A surface that mixes exposed aliphatic side chains with charged and amide groups poses a double problem: a binder must cover the nonpolar patches without leaving the polar groups short of partners. The stress responsive A/B barrel domain from Eubacteriales presented such a site, spread over helices and a neighbouring strand, and the binder was a nanobody. Nothing was measured experimentally; all structures and binding effects were computed predictions.

The target sequence was: MVRHVIIWDLKEGLTDRESVKAEIKQKLEALAGVVPGLAEIHVYTDLLDSSKGDLMLDSLFESREALAGYQIHPEHLKAAEVVRGAASHRSCADIEI

The starting nanobody was: QVQLQESGGGLVQPGGSLRLSCAASGFTFNIYGDYWVRQAPEKGLEWVSTIYERGGSTYYKDSVKGRFTVSRDNAKNTLYLQMNSLKPEDAAQYYCATLVEDLVGLELYRGQGTQVTVSS

Predicted structure:
Amino acid sequence: MVRHVIIWDLKEGLTDRESVKAEIKQKLEALAGVVPGLAEIHVYTDLLDSSKGDLMLDSLFESREALAGYQIHPEHLKAAEVVRGAASHRSCADIEI
Amino acid sequence: QVQLQESGGGLVQPGGSLRLSCAASGFTFNIYGDYWVRQAPEKGLEWVSTIYERGGSTYYKDSVKGRFTVSRDNAKNTLYLQMNSLKPEDAAQYYCATLVEDLVGLELYRGQGTQVTVSS
């Protein structure tokens, strides 16, 4: 299985940051049951003060193939466009477990 | 300005072979991965194959494994899809696509596509 983890910083000066976080969470988590081989997907919006970042994605895929197909899936690309409009930085780690 | 141009489509009989090419130009960012996707008339866009720039690892949709081979010639900046043992269900408009990673996320670039038709 493959774990796919993303941490985003949001742009300073965003209007209604909580609404933006909620939209990103809703769109990404809605991929559950839609994207083939996506086993788990969670977006965390209320990170502890010790965090360096504003949002965290923690997702689990059945295979490297499932992760590859997810990246280009039309519904993921729609969610990614919202993120691109709001984020100032993205870090990614993929591990096989 | 990223530009992608597919070629090599055509009409083949079942069991036949085609080699698709995708010429790329204008890249100024790190490429996350290169993709082949396809679209049949009554279906949405379907992932076919991925090749990652780092490590050159390749991945395939189950229905094409063992029949299709994705590769890249970095000197020519060209992506290839070798399609063998073609079946009627492989008929589609084929697109190459590149995901480019910048500091904030991924951006998809896609060509205009090339048609593959499989008929006896």
């Amino acid at each position: 299985m493959v774990r796919h983890v993303i941490i985003w910083d949001l742009k300073e000066g965003l209007t209604d940051r909580e609404s933006v976080k909620a939209e990103i969470k809703q769109k990404l988590e809605a991929l559950a049951g839609v994207v083939p081989g996506l086993a788990e997907i969670h977006v965390y919006t209320d990170l502890l003060d010790s965090s360096k970042g504003d949002l965290m994605l923690d997702s689990l895929f059945e295979s490297r193939e499932a992760l590859a197909g997810y990246q280009i899936h039309p519904e993921h690309l729609k969610a990614a466009e919202v993120v691109r409009g709001a984020a100032s930085h993205r870090s990614c780690a993929d591990i096989e477990i | 300005q990223v530009q992608l141009q597919e070629s090599g489509g055509g009409l083949v009989q079942p069991g036949g072979s085609l080699r698709l090419s995708c010429a790329a130009s204008g890249f100024t960012f790190n490429i996350y991965g290169d993709y082949w996707v396809r679209q049949a008339p009554e279906k949405g866009l379907e992932w076919v194959s991925t090749i990652y720039e780092r490590g050159g690892s390749t991945y395939y949709k189950d229905s094409v494994k063992g029949r299709f081979t994705v590769s890249r010639d970095n000197a020519k900046n060209t992506l290839y899809l070798q399609m063998n043992s073609l079946k009627p269900e492989d008929a589609a408009q084929y697109y190459c696509a590149t995901l480019v990673e910048d500091l904030v996320g991924l951006e998809l670039y896609r060509g205009q596509g090339t048609q593959v038709t499989v008929s006896s």

Numbering ran sequentially along each chain, not by an antibody scheme. Initially, the binder's framework, CDR1 and CDR2 met the helical stretch from target R64 to I72, while CDR3 extended to target R84 and R90. Each round placed substitutions in the incumbent, the best binder design so far.

Round 1 combined T50W in CDR2 with G105Y in CDR3, and predicted binding was worse. T50 had rested against target A68, and the G105 backbone had hydrogen-bonded to target R84. The variant could not be placed reliably, so crowding by either new aromatic ring remained a conjecture.

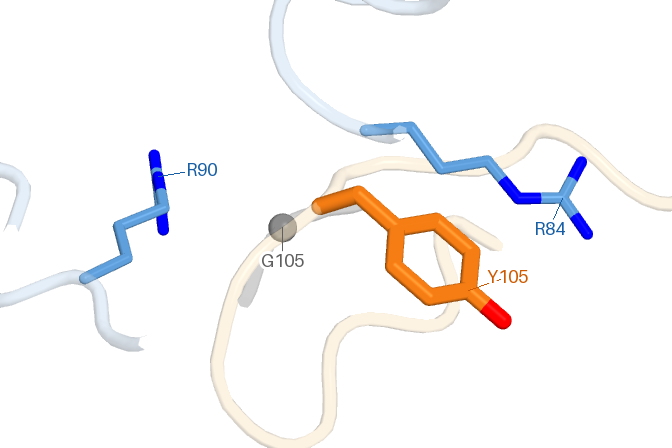
G105Y is shown with target R84 and R90, with the old side chain gray, the new one orange and target residues blue. Each close-up shows one of several predicted models, with close polar atoms joined by dashes; the text goes by what most predictions agree on, which may be fewer bonds.

In round 2, the CDR3 substitutions D102E and L106Y were computed to destabilize binding. D102 had formed a salt bridge with target R84, and L106 had lain against target R90. No dependable model emerged to show what replaced these contacts, and the starting design remained the incumbent.

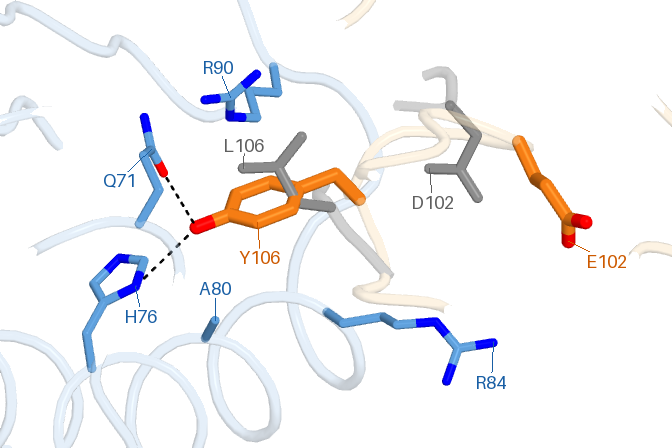
L106Y and D102E are shown with target Q71, H76, A80, R84 and R90.

Owing to E53Q and L106Y in round 3, the complex was predicted to strengthen. Position 53, in CDR2, made no persistent contact in either form. Y106 kept the packing against target R90, added a hydrogen bond to it, and bonded through its backbone to target R84. Framework L45 gained contact with target P74, although binder E101 lost its salt bridge to R90. Tyrosine plausibly suited arginine by offering both a flat face and a hydroxyl, but its share was not isolated. Both substitutions were retained, leaving D102E the likelier liability in round 2.

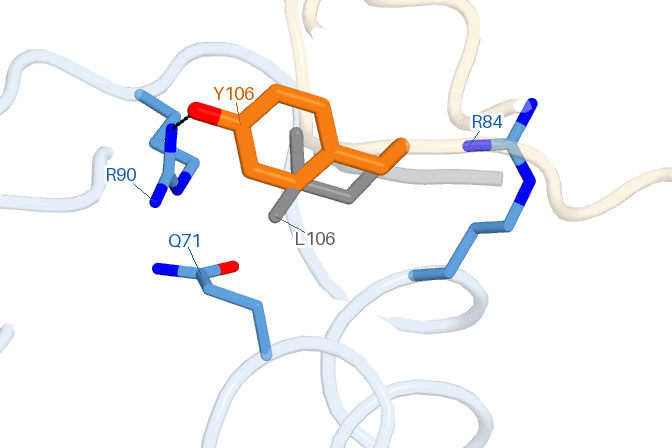
L106Y is shown with target Q71, R84 and R90.

Round 4 introduced L103E in CDR3, giving a better predicted binder that became the incumbent. The main-chain hydrogen bond to target R90 persisted, while binder T50 lost contact with target A68. These contacts did not explain the gain, though a carboxylate may have complemented the nearby target arginines at longer range.

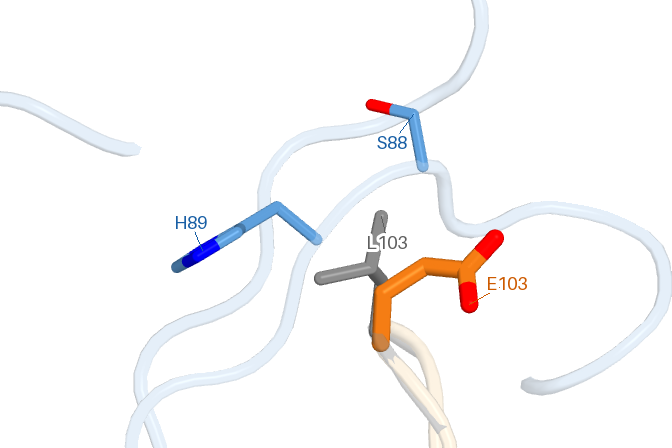
L103E is shown with target S88 and H89.

In round 5, T28I in CDR1 and L108A in CDR3 were computed to be roughly neutral for binding. Neither residue at position 28 engaged the target steadily. L108 had only grazed target I72 and L77, whereas alanine settled against L77. Binder Y35 and Y52 gained packing with target Q71, and T50 with target A68, but the added contacts brought no net benefit and the incumbent stood.

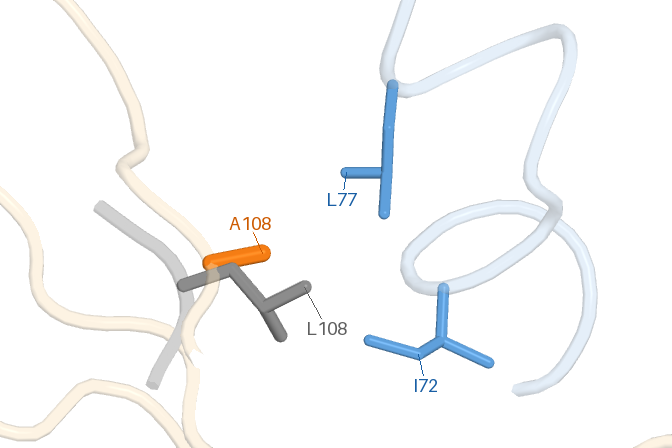
L108A is shown with target I72 and L77.

With E107P in round 6, the modelled complex weakened greatly. This CDR3 glutamate had scarcely reached target R84. Proline packed against it, but binder Y32, K65 and L99 lost packing with target Q71, E65 and I72, respectively. Proline's constrained backbone may have distorted the loop, and the lost charge may also have mattered.

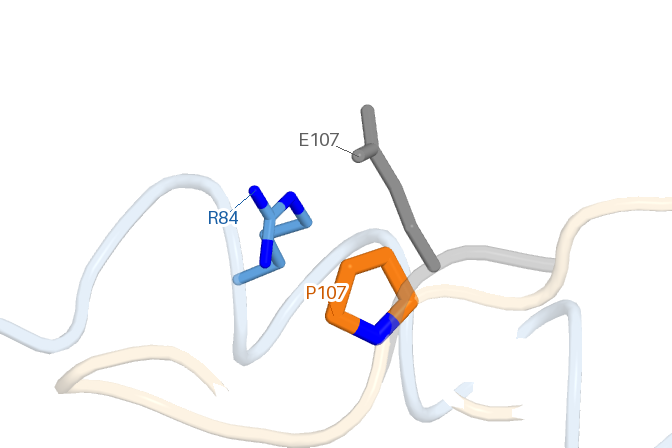
E107P is shown with target R84.

Round 7 paired Y35F in CDR1 with Y106W and gave a far worse predicted binder. F35 lay against target Q71 and I72 but lacked the tyrosine's hydrogen bond to Q71; W106 likewise covered target R90 without bonding to it. Binder Y59 also lost its bond to target R64. Aromatic packing apparently could not replace the hydroxyls, though their separate costs were unresolved.

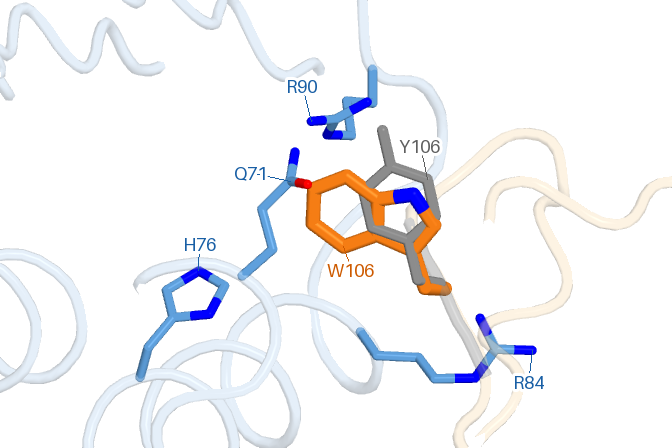
Y106W is shown with target Q71, H76, R84 and R90.

In round 8, Y32T and Y106W were predicted to be strongly destabilizing. Y32, in CDR1, had both packed against and hydrogen-bonded to target Q71, which threonine seemed too short to reach. W106 spread over target H76, A80 and R90, again without the hydrogen bond. Neither this broader contact nor a restored salt bridge from binder E101 to R90 compensated.

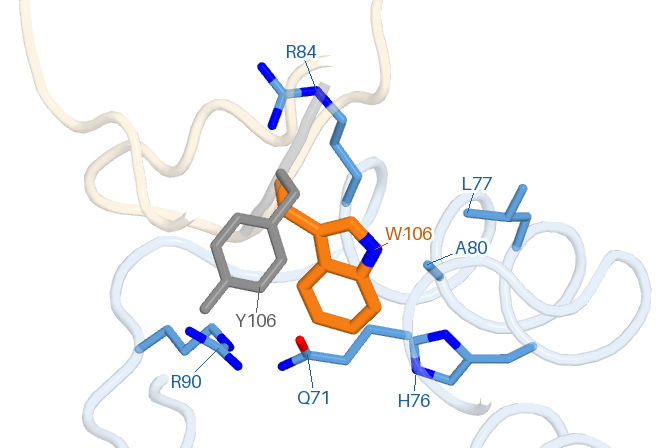
Y106W is shown with target H76, A80 and R90 among others.

Owing to Y106P and E107H in round 9, the computed complex weakened sharply. Proline still touched target R90 and bonded through its backbone to target R84, which H107 now engaged by packing and a hydrogen bond. The missing tyrosine bond to R90, the lost negative charge or a stiffer loop could have outweighed these gains.

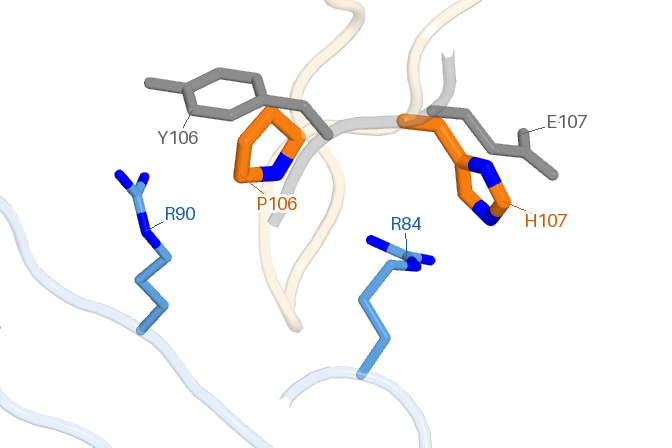
Y106P and E107H are shown with target R84 and R90.

Round 10 combined Y32L with Y106G, and the variant was expected to bind worse. Leucine only brushed target Q71 and had no hydroxyl to offer it. Glycine gave up both contacts with target R90, although it and G105 formed backbone bonds to target R84. The result was consistent with a need for tyrosine at one or both positions.

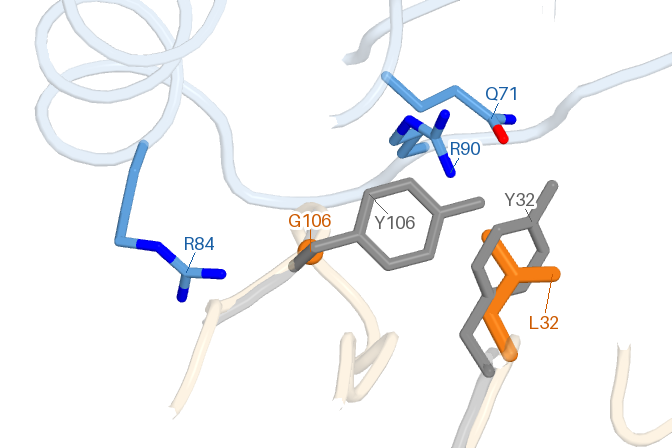
Y106G and Y32L are shown with target Q71, R84 and R90.

In round 11, F29S in CDR1 and L108A were predicted to stabilize binding, and both were carried forward. Position 29 had no lasting target contact before or after. As in round 5, A108 met target L77, binder Y35 and Y52 packed against target Q71, and T50 regained target A68, perhaps because the smaller side chain allowed closer seating. Since those same changes had accompanied a neutral result, the difference presumably lay with F29S or the absence of T28I, in a way the contacts did not reveal.

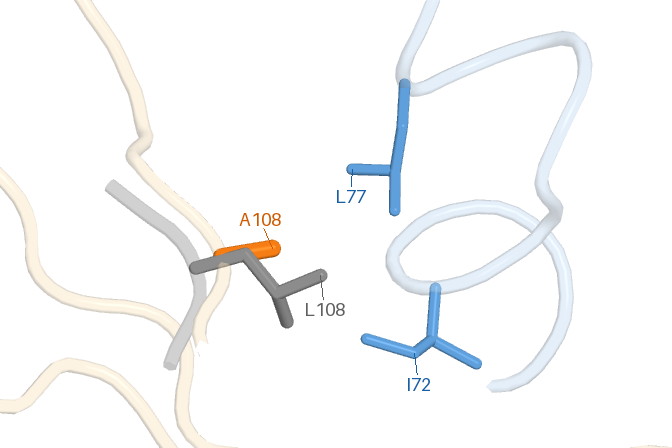
L108A is shown with target I72 and L77.

Following L99S in round 12, the modelled complex became much weaker. This CDR3 leucine had covered target Q71 and I72, while serine held neither. Binder Y35 lost its hydrogen bond to Q71, and V104 left target R84 and A87, although Y106 gained contacts with Q71. This single substitution suggested that leucine both buried nonpolar surface and positioned the loop.

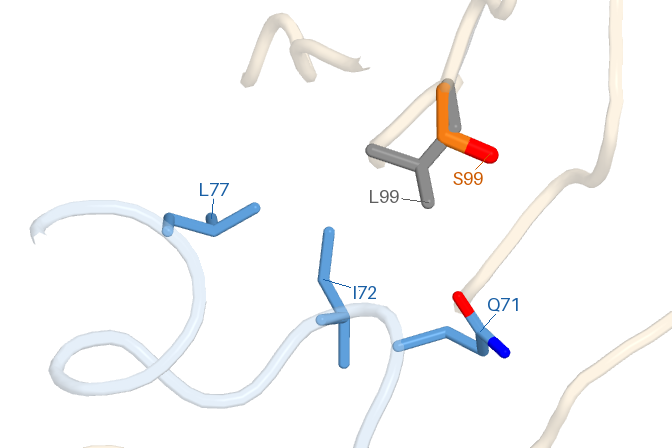
L99S is shown with target Q71, I72 and L77.

Round 13 joined Y59F in CDR2 to E107F, yielding a poorer predicted binder. F59 stayed against target R64 and E65 but lost the hydrogen bond to R64. F107 gained packing with target R84, while binder Y52 lost a bond to target Q71. Each substitution removed a polar group near an arginine, so either could have been responsible.

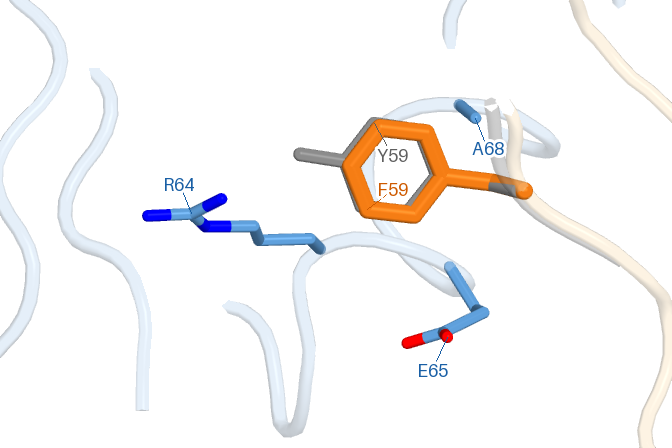
Y59F is shown with target R64, E65 and A68.

In round 14, D102A and Y106A were computed to be destabilizing. A102 forfeited the salt bridge to target R84, and A106 exchanged its contacts with target R90 for a backbone bond to R84. Methyl groups probably left both arginines less well partnered.

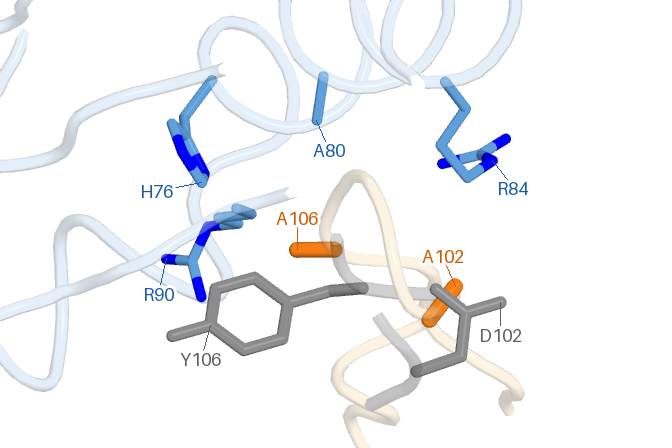
Y106A and D102A are shown with target H76, A80, R84 and R90.

Owing to G105N in round 15, the complex was predicted to weaken. Glycine had made only glancing contact with target R84 and R90. Asparagine bonded to the backbone of target A80, touched target V83 and made a main-chain bond to R84. These gains did not explain the decline; the loop may have needed glycine's small size or conformational freedom, which would also fit round 1.

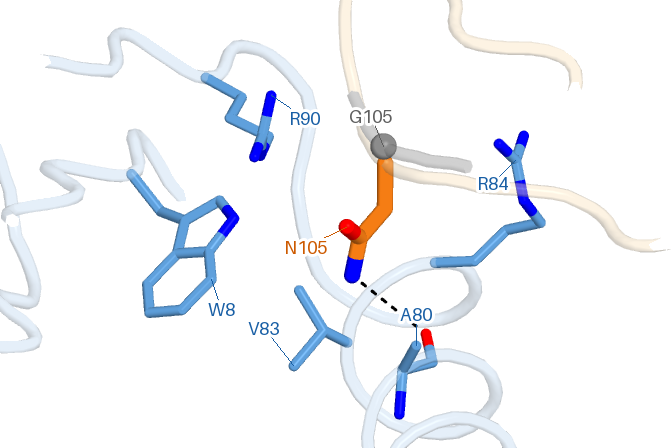
G105N is shown with target W8, A80, V83, R84 and R90.

Round 16 paired T50L with D102E and produced a much worse predicted binder. Leucine extended the contact at position 50 from target A68 to I72, but binder Y35 lost its hold on target Q71, and V37 on I72, suggesting crowding. E102 kept the charge yet lost the salt bridge to target R84, perhaps because its extra methylene misplaced the carboxylate. The two effects could not be separated.

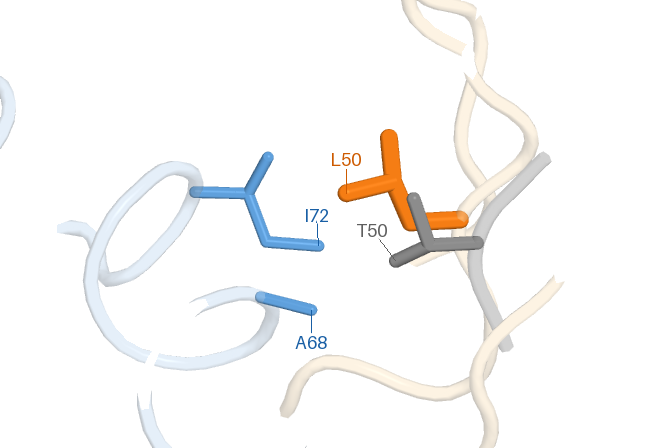
T50L is shown with target A68 and I72.

The best design was the incumbent from round 11, which carried F29S, E53Q, L103E, L106Y and L108A. Its interface was modelled with confidence, and its predicted binding was far better than that of the start.

Its sequence was: QVQLQESGGGLVQPGGSLRLSCAASGFTSNIYGDYWVRQAPEKGLEWVSTIYQRGGSTYYKDSVKGRFTVSRDNAKNTLYLQMNSLKPEDAAQYYCATLVEDEVGYEAYRGQGTQVTVSS

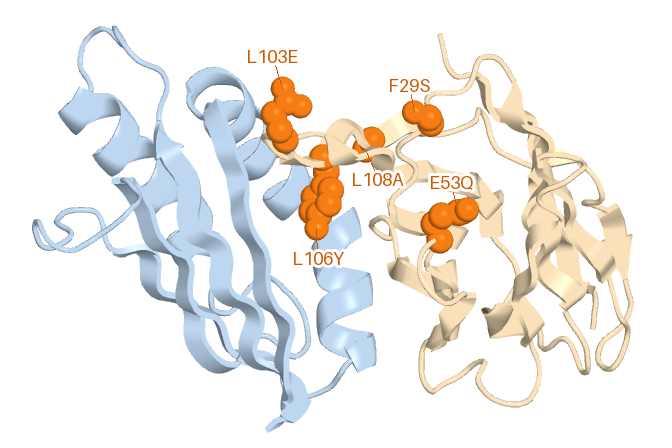
The final complex is shown with the target pale blue, the binder pale orange and the side chains that differ from the start as orange spheres.

Overall, the predictions favored nonpolar cover for target A68 and I72, bordered by hydrogen-bonding tyrosines. Binder L99 had the clearest support within that cover, which also included T50 and the untested V37 and W47. Binder Y32, Y35 and Y52 bonded to target Q71, and Y59 to target R64. Toward the target's other arginines, the preference was for an acidic CDR3, with aspartate at 102 for R84, glutamate at 103, and tyrosine at 106 for R90, alongside glycine at 105; alanine was accommodated at 108. The predictions disfavored serine at 99, proline at 107 and, on the evidence of paired substitutions, bulk at 50, replacement of D102 and loss of the tyrosine hydroxyls, even where the replacement made new contacts.